# Editing a minibinder against a Tahibacter protein

The target is a polyketide cyclase/dehydrase/lipid transport protein from Tahibacter, possibly a single domain of it.

Target sequence: MPTHTSHTLLATTPQQAYDYLTMPACWHEWHAASLGTIPDTRAALGKDAAFEENIRTAGFRRRLHWRVTDAQRPAYWQATASMADGSRVRLRYEFAADGSGTLFTRTLDYAVQPLWLRAVDAVIGRWRIRRETALALGKLQQRFAQRGPV

Starting binder sequence: SGDLFLEALPFAAEVVEVMEEVEDYAERRRDEDGDEDEYERVQRLLDEISDALIELLYSAYRASR

The two are predicted to dock like this:
Amino acid sequence: MPTHTSHTLLATTPQQAYDYLTMPACWHEWHAASLGTIPDTRAALGKDAAFEENIRTAGFRRRLHWRVTDAQRPAYWQATASMADGSRVRLRYEFAADGSGTLFTRTLDYAVQPLWLRAVDAVIGRWRIRRETALALGKLQQRFAQRGPV
Amino acid sequence: SGDLFLEALPFAAEVVEVMEEVEDYAERRRDEDGDEDEYERVQRLLDEISDALIELLYSAYRASR
Repeated sequence: MPTHTSHTLLATTPQQAYDYLTMPACWHEWHAASLGTIPDTRAALGKDAAFEENIRTAGFRRRLHWRVTDAQRPAYWQATASMADGSRVRLRYEFAADGSGTLFTRTLDYAVQPLWLRAVDAVIGRWRIRRETALALGKLQQRFAQRGPV
Repeated sequence: SGDLFLEALPFAAEVVEVMEEVEDYAERRRDEDGDEDEYERVQRLLDEISDALIELLYSAYRASR
């Protein structure tokens, strides 16, 4: 089961980072794979909240059914999702004060169900997801840097 | 007919190796020259190429079934 853990420094407080990054309706603003959510209300979601997300990654459009499984503002937020083909995702955000900014840690675990998609994942999919994540974290850094606060 | 999907996987792996080299080159250029625009352009091109490669693998899978 692939796991991707990434770290980046954000030029903002843990509270501000948490509040923005736990608004799934805003994910499309920094993560190119996210096409939007239902509901699309700009609100931070807490434990037990459910939402749907449309994504496009590696050429495929998928619908994810999310539930927030654990959250403690501003320290961490965790959710799981399922897809129609039995694939599953776990996403964990962690926020730690680091000087005047925040060390953001994003952990993505996923399980691909059809065997042929596991082969595609092993050959190229994992590489592609790592790159999508790196680009997304770069956009987050730029977004908070352009806002000027910390 | 042979299994087109299984024959395509090693080819895809070789293409990924080349894409990793291009990615590494783009990172070195950004680190040395600071050109964020070129870096972002290369990353978008790598996304497009990988999308096409994955679509090829999917098409090969469907043709093999």

All structures and binding outcomes here are computed predictions, with no experiment behind them.

Candidate 1. Q: With the starting binder as the baseline, what is the call on F5I/Q43E: keep, cut or indifferent? A: Cut; predicted binding worsens sharply. In the binder's first helix, F5 rests against target W116, A119 and V120, while the smaller isoleucine finds no lasting contact. In the second helix, E43 trades a side-chain hydrogen bond to target R131 for a salt bridge, and nearby binder L46 loses that arginine. The lost aromatic packing is a plausible cause, though the edits are not separated here.

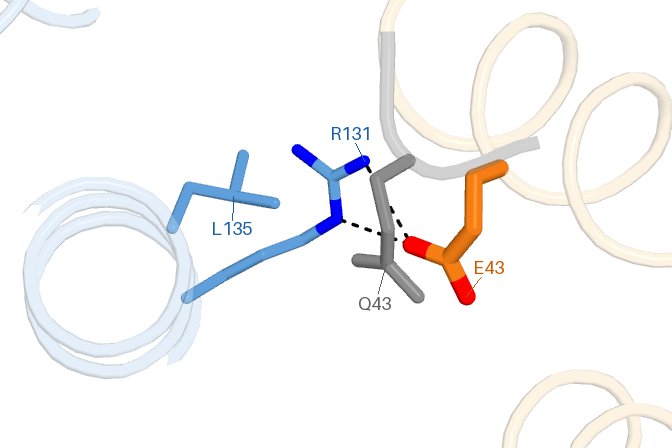
Q43E is shown near target R131 and L135, with the old side chain gray, the new one orange and target residues blue. Each close-up shows one of several predicted models, with close polar atoms joined by dashes; the description keeps to bonds found in a majority of the models.

Candidate 2. Q: True or false: F5P/Y61S costs the binder some predicted binding. A: True, and the loss is large. Binder F5 and Y61 reach target W116 from different helices, and with both rings gone the model cannot place the binder reliably. Proline tends to disrupt a helix and serine offers little nonpolar surface, so either could contribute.

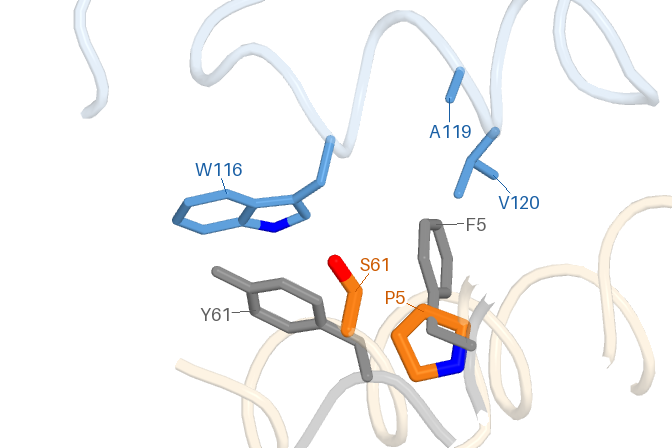
F5P/Y61S is shown with target W116, A119 and V120.

Candidate 3. Q: Compared with the baseline, does A12V improve predicted binding? A: Yes, it improves. Binder A12, in the first helix, only grazes target V123. Valine settles against both V123 and I124 of the target, and neighbouring binder A13 now meets V123 too. The branched side chain probably fills a small hydrophobic gap that alanine leaves open. A12V joins the baseline.

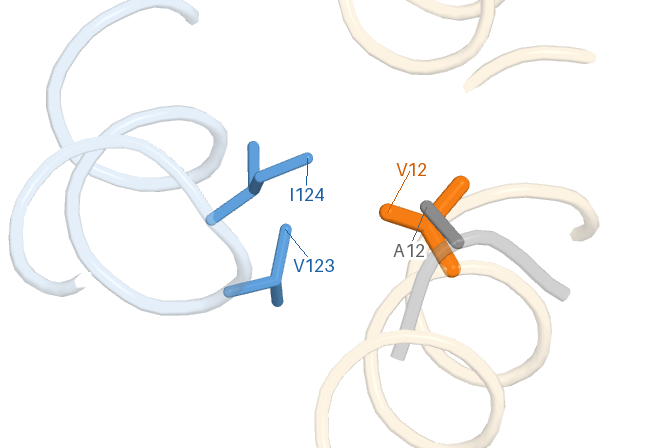
A12V is shown with target V123 and I124.

Candidate 4. Q: Keep, cut or indifferent on Y58V? A: Indifferent; predicted binding is flat. Binder Y58, late in the second helix, lies against target F60 and W116, and valine reaches the same partners. A smaller nonpolar side chain appears to be enough here. The baseline retains Y58.

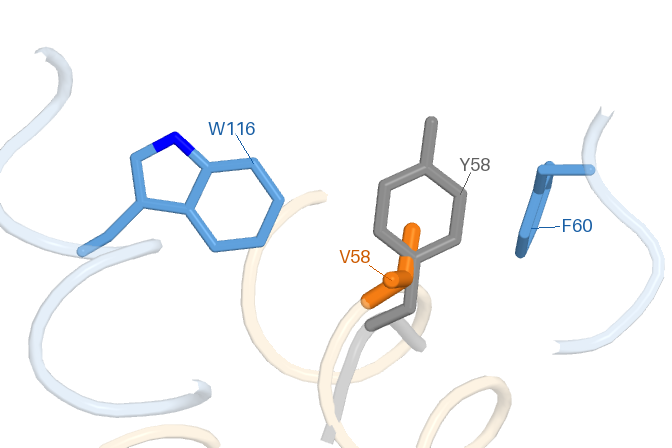
Y58V is shown with target F60 and W116.

Candidate 5. Q: True or false: V16F/L46W/D51L is expected to weaken binding. A: True, severely. Binder F16 keeps valine's contacts with target I124 and W127, and W46 leans on W127 where leucine only brushed it. L51 gives up a salt bridge to target R128 for nonpolar contact, although binder D47 picks up a bridge to that arginine. Meanwhile binder M19 and E20 lose target W127, and A13 loses target V123. The added rings may crowd the first helix away, but no single edit can be blamed.

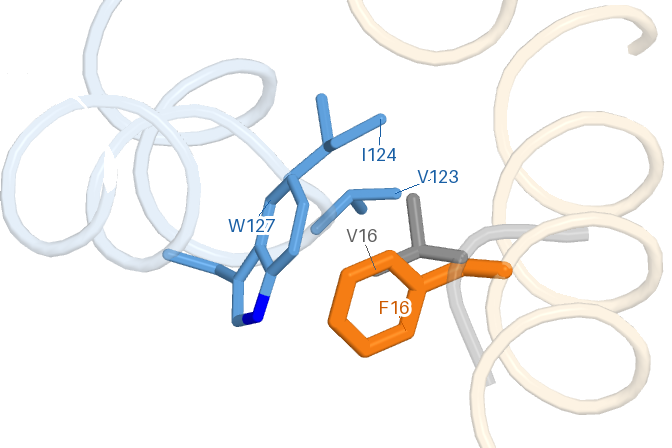
V16F is shown with target V123, I124 and W127.

Candidate 6. Q: Does L9E/D47S bind better than the baseline in the prediction? A: No, it binds far worse. Binder L9 covers target A119 and V123, whereas glutamate keeps only V123 and brings a charge to a nonpolar patch. At binder position 47, a salt bridge to target R131 becomes a hydrogen bond. The second helix gains some contacts, but in the first, F5 loses target W116, V12 loses target I124 and A13 loses target V123. That pattern suggests trouble from L9E, without clearing D47S.

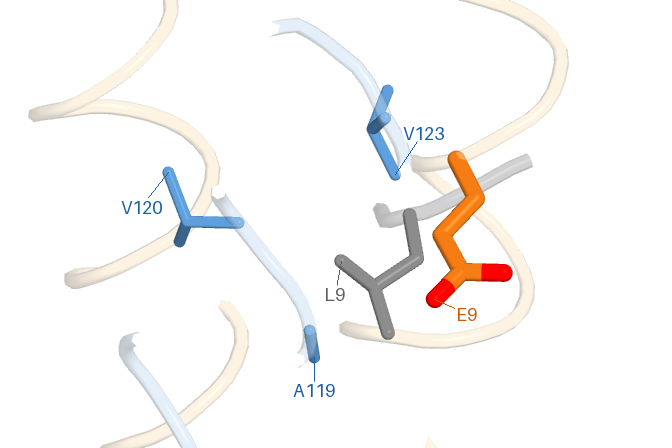
L9E is shown with target A119, V120 and V123.

Candidate 7. Q: What is the call on L57Y/Y58L? A: Cut; predicted binding falls steeply, and no dependable bound arrangement emerges. In the baseline, binder L57 sits against target V120, and Y58 against target F60 and W116. Since position 58 tolerates valine, the larger, more polar tyrosine at 57 is the likelier culprit, though neither edit is tested alone.

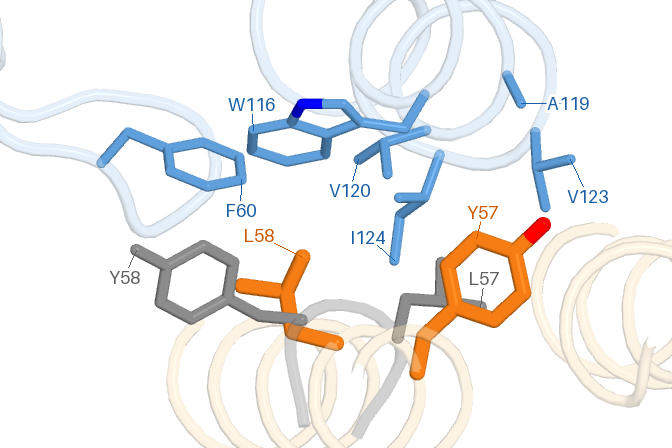
L57Y/Y58L is shown with target F60, W116, A119, V120, V123 and I124.

Candidate 8. Q: True or false: F5I on its own costs predicted binding. A: True, binding is lost. As in candidate 1, isoleucine fails to hold the contacts that binder F5 makes with target W116, A119 and V120, and this time no other edit shares the blame. Being hydrophobic is apparently not enough: the site seems to need the reach and broad face of the ring.

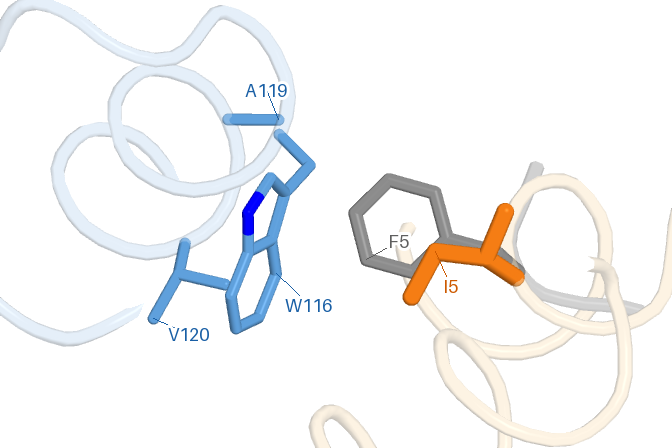
F5I is shown with target W116, A119 and V120.

Candidate 9. Q: Is F5M/V16F predicted to improve on the baseline? A: No, binding declines greatly, and the binder's placement becomes uncertain. Flexible methionine replaces the ring beside target W116, while a bulky ring replaces the compact valine beside target I124 and W127. Both positions have featured in earlier losses, so either edit could be responsible.

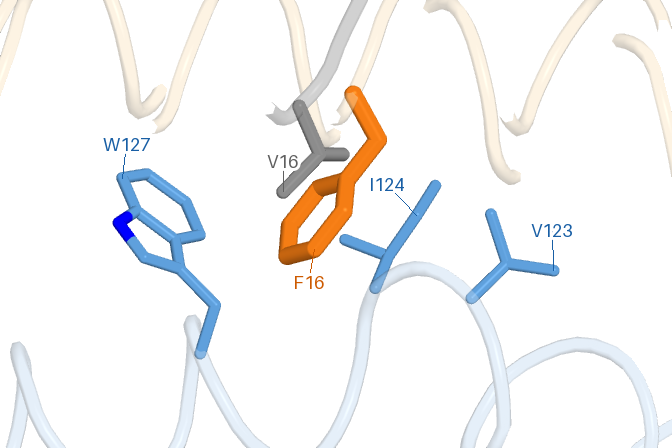
V16F is shown with target V123, I124 and W127.

Candidate 10. Q: Should L46M/L57V/Y61I be kept, cut or met with indifference? A: Cut; predicted binding is much worse, with no trustworthy model of the complex. Binder L46 only skims target W127 and R131, whereas L57 engages target V120 and Y61 engages target W116. Shortening those last two may loosen the end of the second helix, but there are no reliable new contacts to confirm it.

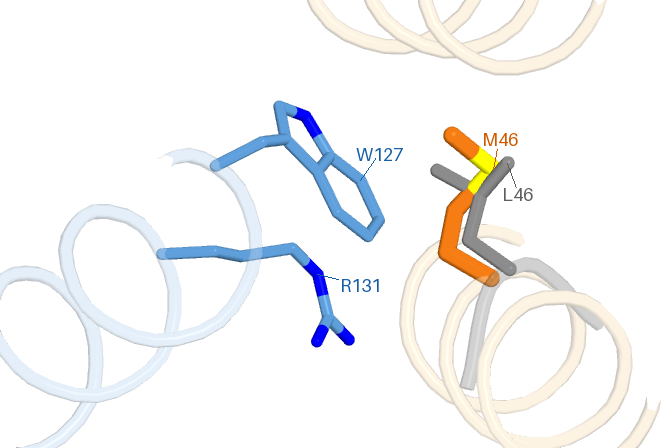
L46M is shown with target W127 and R131.

Candidate 11. Q: True or false: L9V/E23S/L46W lowers predicted binding. A: True, by a wide margin. Binder V9 loses target A119 and scarcely reaches V123. Serine at binder position 23 forfeits glutamate's hydrogen bond to target W127 and its salt bridge to R131. Binder W46 does meet target W127, but V16 and E20 lose it. Shorter side chains at 9 and 23 and crowding at 46 could all contribute.

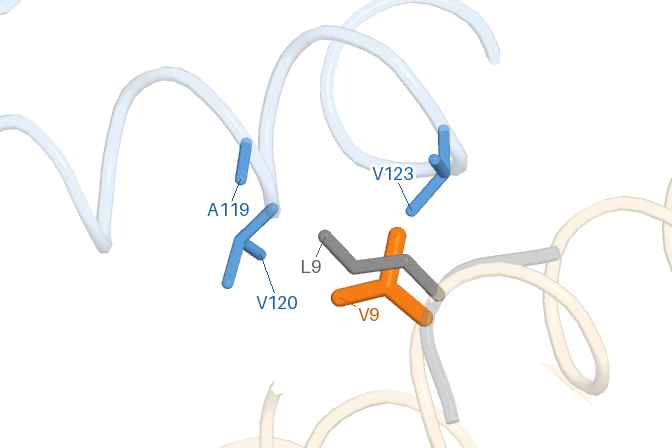
L9V is shown with target A119, V120 and V123.

Candidate 12. Q: Does V12F raise predicted binding above the baseline? A: No, it drops far below. The ring loses valine's contact with target I124 and only grazes V123, which binder A13 also loses. New contacts from binder D47 to target R128 and from S50 to target I124 do not compensate. Alanine, valine and phenylalanine together suggest a space of limited size, which valine fits best.

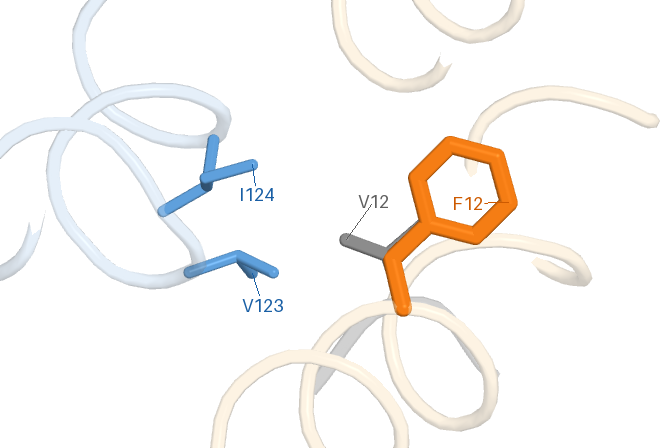
V12F is shown with target V123 and I124.

Candidate 13. Q: What is the verdict on A13S: keep, cut or indifferent? A: Indifferent; predicted binding holds level. Serine touches target V123 just as alanine does, so this first-helix position seems to tolerate a small polar group. A13 stays in the baseline.

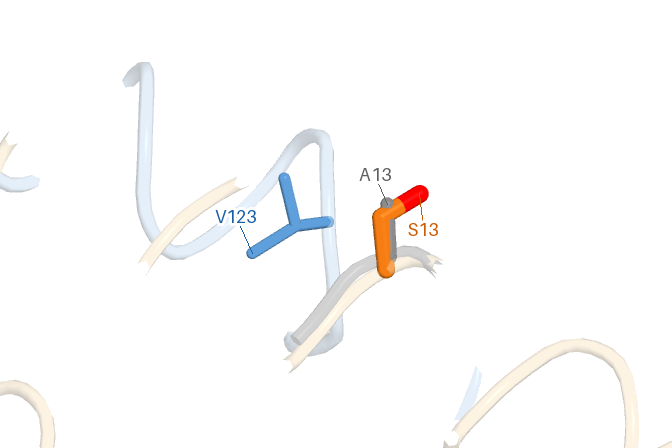
A13S is shown with target V123.

Candidate 14. Q: True or false: I49T/I54V sacrifices predicted binding. A: False; it gains binding. Binder position 49 has no persistent target contact with either side chain. At position 54, valine keeps target A58 and I124, lets go of F60 and picks up R128. Binder S50 also closes against target R128, and D51 against target A58. The shorter valine may let the second helix sit closer, though an indirect effect of T49 is possible. Both edits enter the baseline.

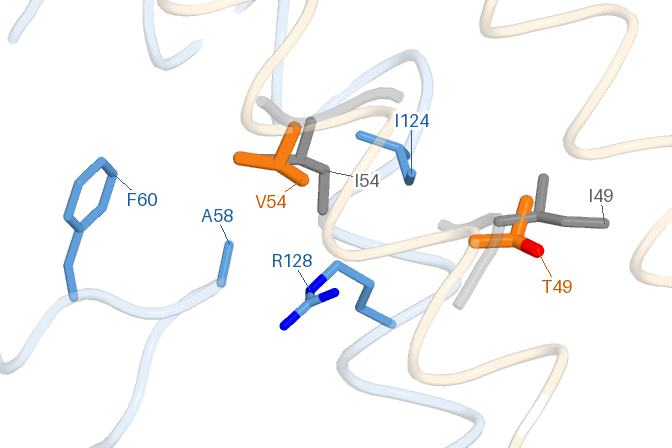
I49T/I54V is shown with target A58, F60, I124 and R128.

Candidate 15. Q: Against this new baseline, does S50G improve predicted binding? A: No, binding declines. Binder S50 nestles against target W127 and R128 and hydrogen-bonds to the arginine, while glycine makes only glancing contact. Binder D51 also loses target A58, and a salt bridge gained between binder E23 and target R131 does not make up the difference. The missing hydroxyl probably matters, as may glycine's poor fit to a helix.

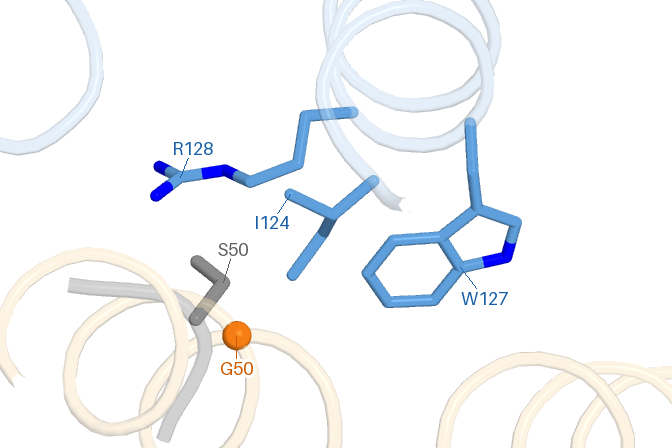
S50G is shown with target I124, W127 and R128.

Candidate 16. Q: Keep, cut or indifferent on L9F? A: Cut; predicted binding worsens. The ring reaches target A119 and V123 as leucine does, but binder F5 loses A119 and binder A13 loses V123. The extra bulk seems to come at its neighbours' expense.

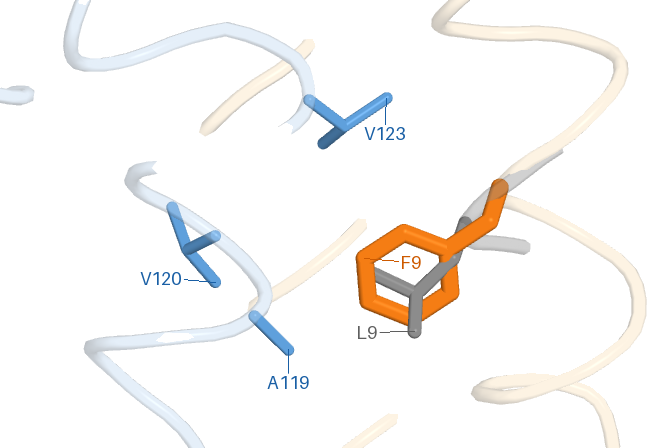
L9F is shown with target A119, V120 and V123.

Candidate 17. Q: True or false: Y58V, applied to the current baseline, costs predicted binding. A: False; binding is retained at about the same level. Valine again preserves the contacts with target F60 and W116, supporting the idea that this position does not require a ring. The baseline is unchanged.

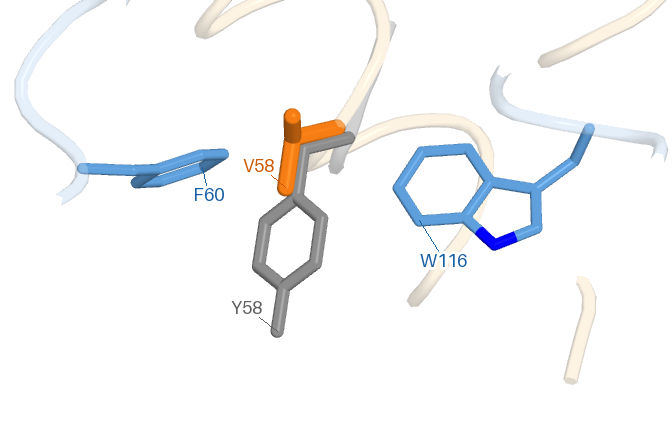
Y58V is shown with target F60 and W116.

Candidate 18. Q: Compared with the baseline, does V16T/E27Y/D47N improve predicted binding? A: Yes, it improves. Binder T16 gives up target I124 but stays against W127 and hydrogen-bonds to the backbone of V123, as a valine-sized residue with a hydroxyl can. Y27 lightly touches target A134 and L135, where glutamate had no lasting contact, and N47 replaces the salt bridge to target R131 with a hydrogen bond. Elsewhere, binder S50 adds a backbone hydrogen bond with target R128, E55 meets target A58, and Y58 hydrogen-bonds to target R62. The credit cannot be divided, and all three edits are carried forward.

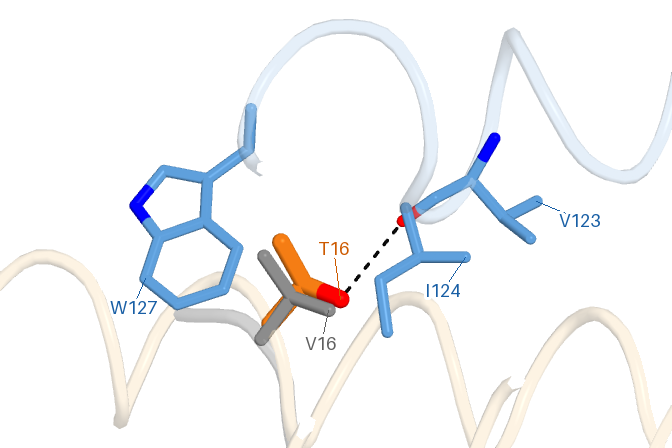
V16T is shown with target V123, I124 and W127.

Candidate 18 is the best design overall. It carries A12V/V16T/E27Y/D47N/I49T/I54V, has a confidently modelled interface and is predicted to bind far better than the starting binder.

Final binder sequence: SGDLFLEALPFVAEVTEVMEEVEDYAYRRRDEDGDEDEYERVQRLLNETSDALVELLYSAYRASR

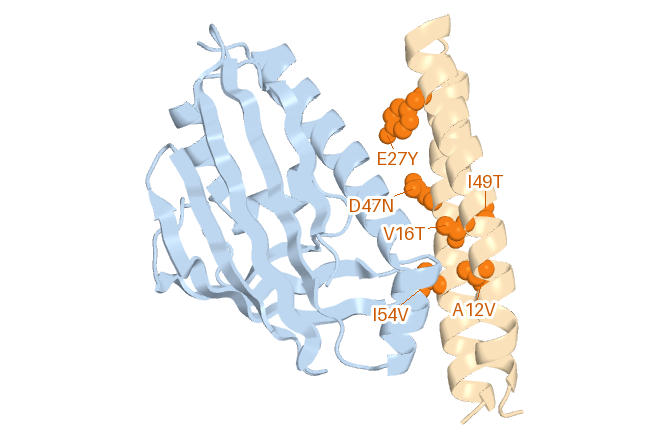
The whole final complex is shown with the target pale blue, the binder pale orange and the side chains that differ from the start as orange spheres.

The predictions favor closely fitted nonpolar side chains along the target stretch from W116 to I124. On the binder's first helix, that means phenylalanine at 5, leucine at 9, valine at 12 and a small residue at 13. On the second, L53, V54, L57 and Y61 line the same stretch in the best design, while position 58 accepts tyrosine or valine against target F60 and W116.

Around target W127, R128 and R131, the predictions favor polar partners mixed with packing. Serine at binder position 50 has the most direct support. The best design also uses hydrogen bonds from T16, E23, Q43 and N47, salt bridges from E23 to target R130 and from D51 to target R56 and R128, and contacts from M19 and E20 to target W127. None of those positions is tested by a single edit.

The clearest things to avoid, on these predictions, are isoleucine in place of the ring at binder position 5, phenylalanine at 9 or 12, and glycine at 50. A charge at 9, large rings at 16, 46 or 57, and loss of E23, D51 or Y61 are also suspect, though they appear only in combinations.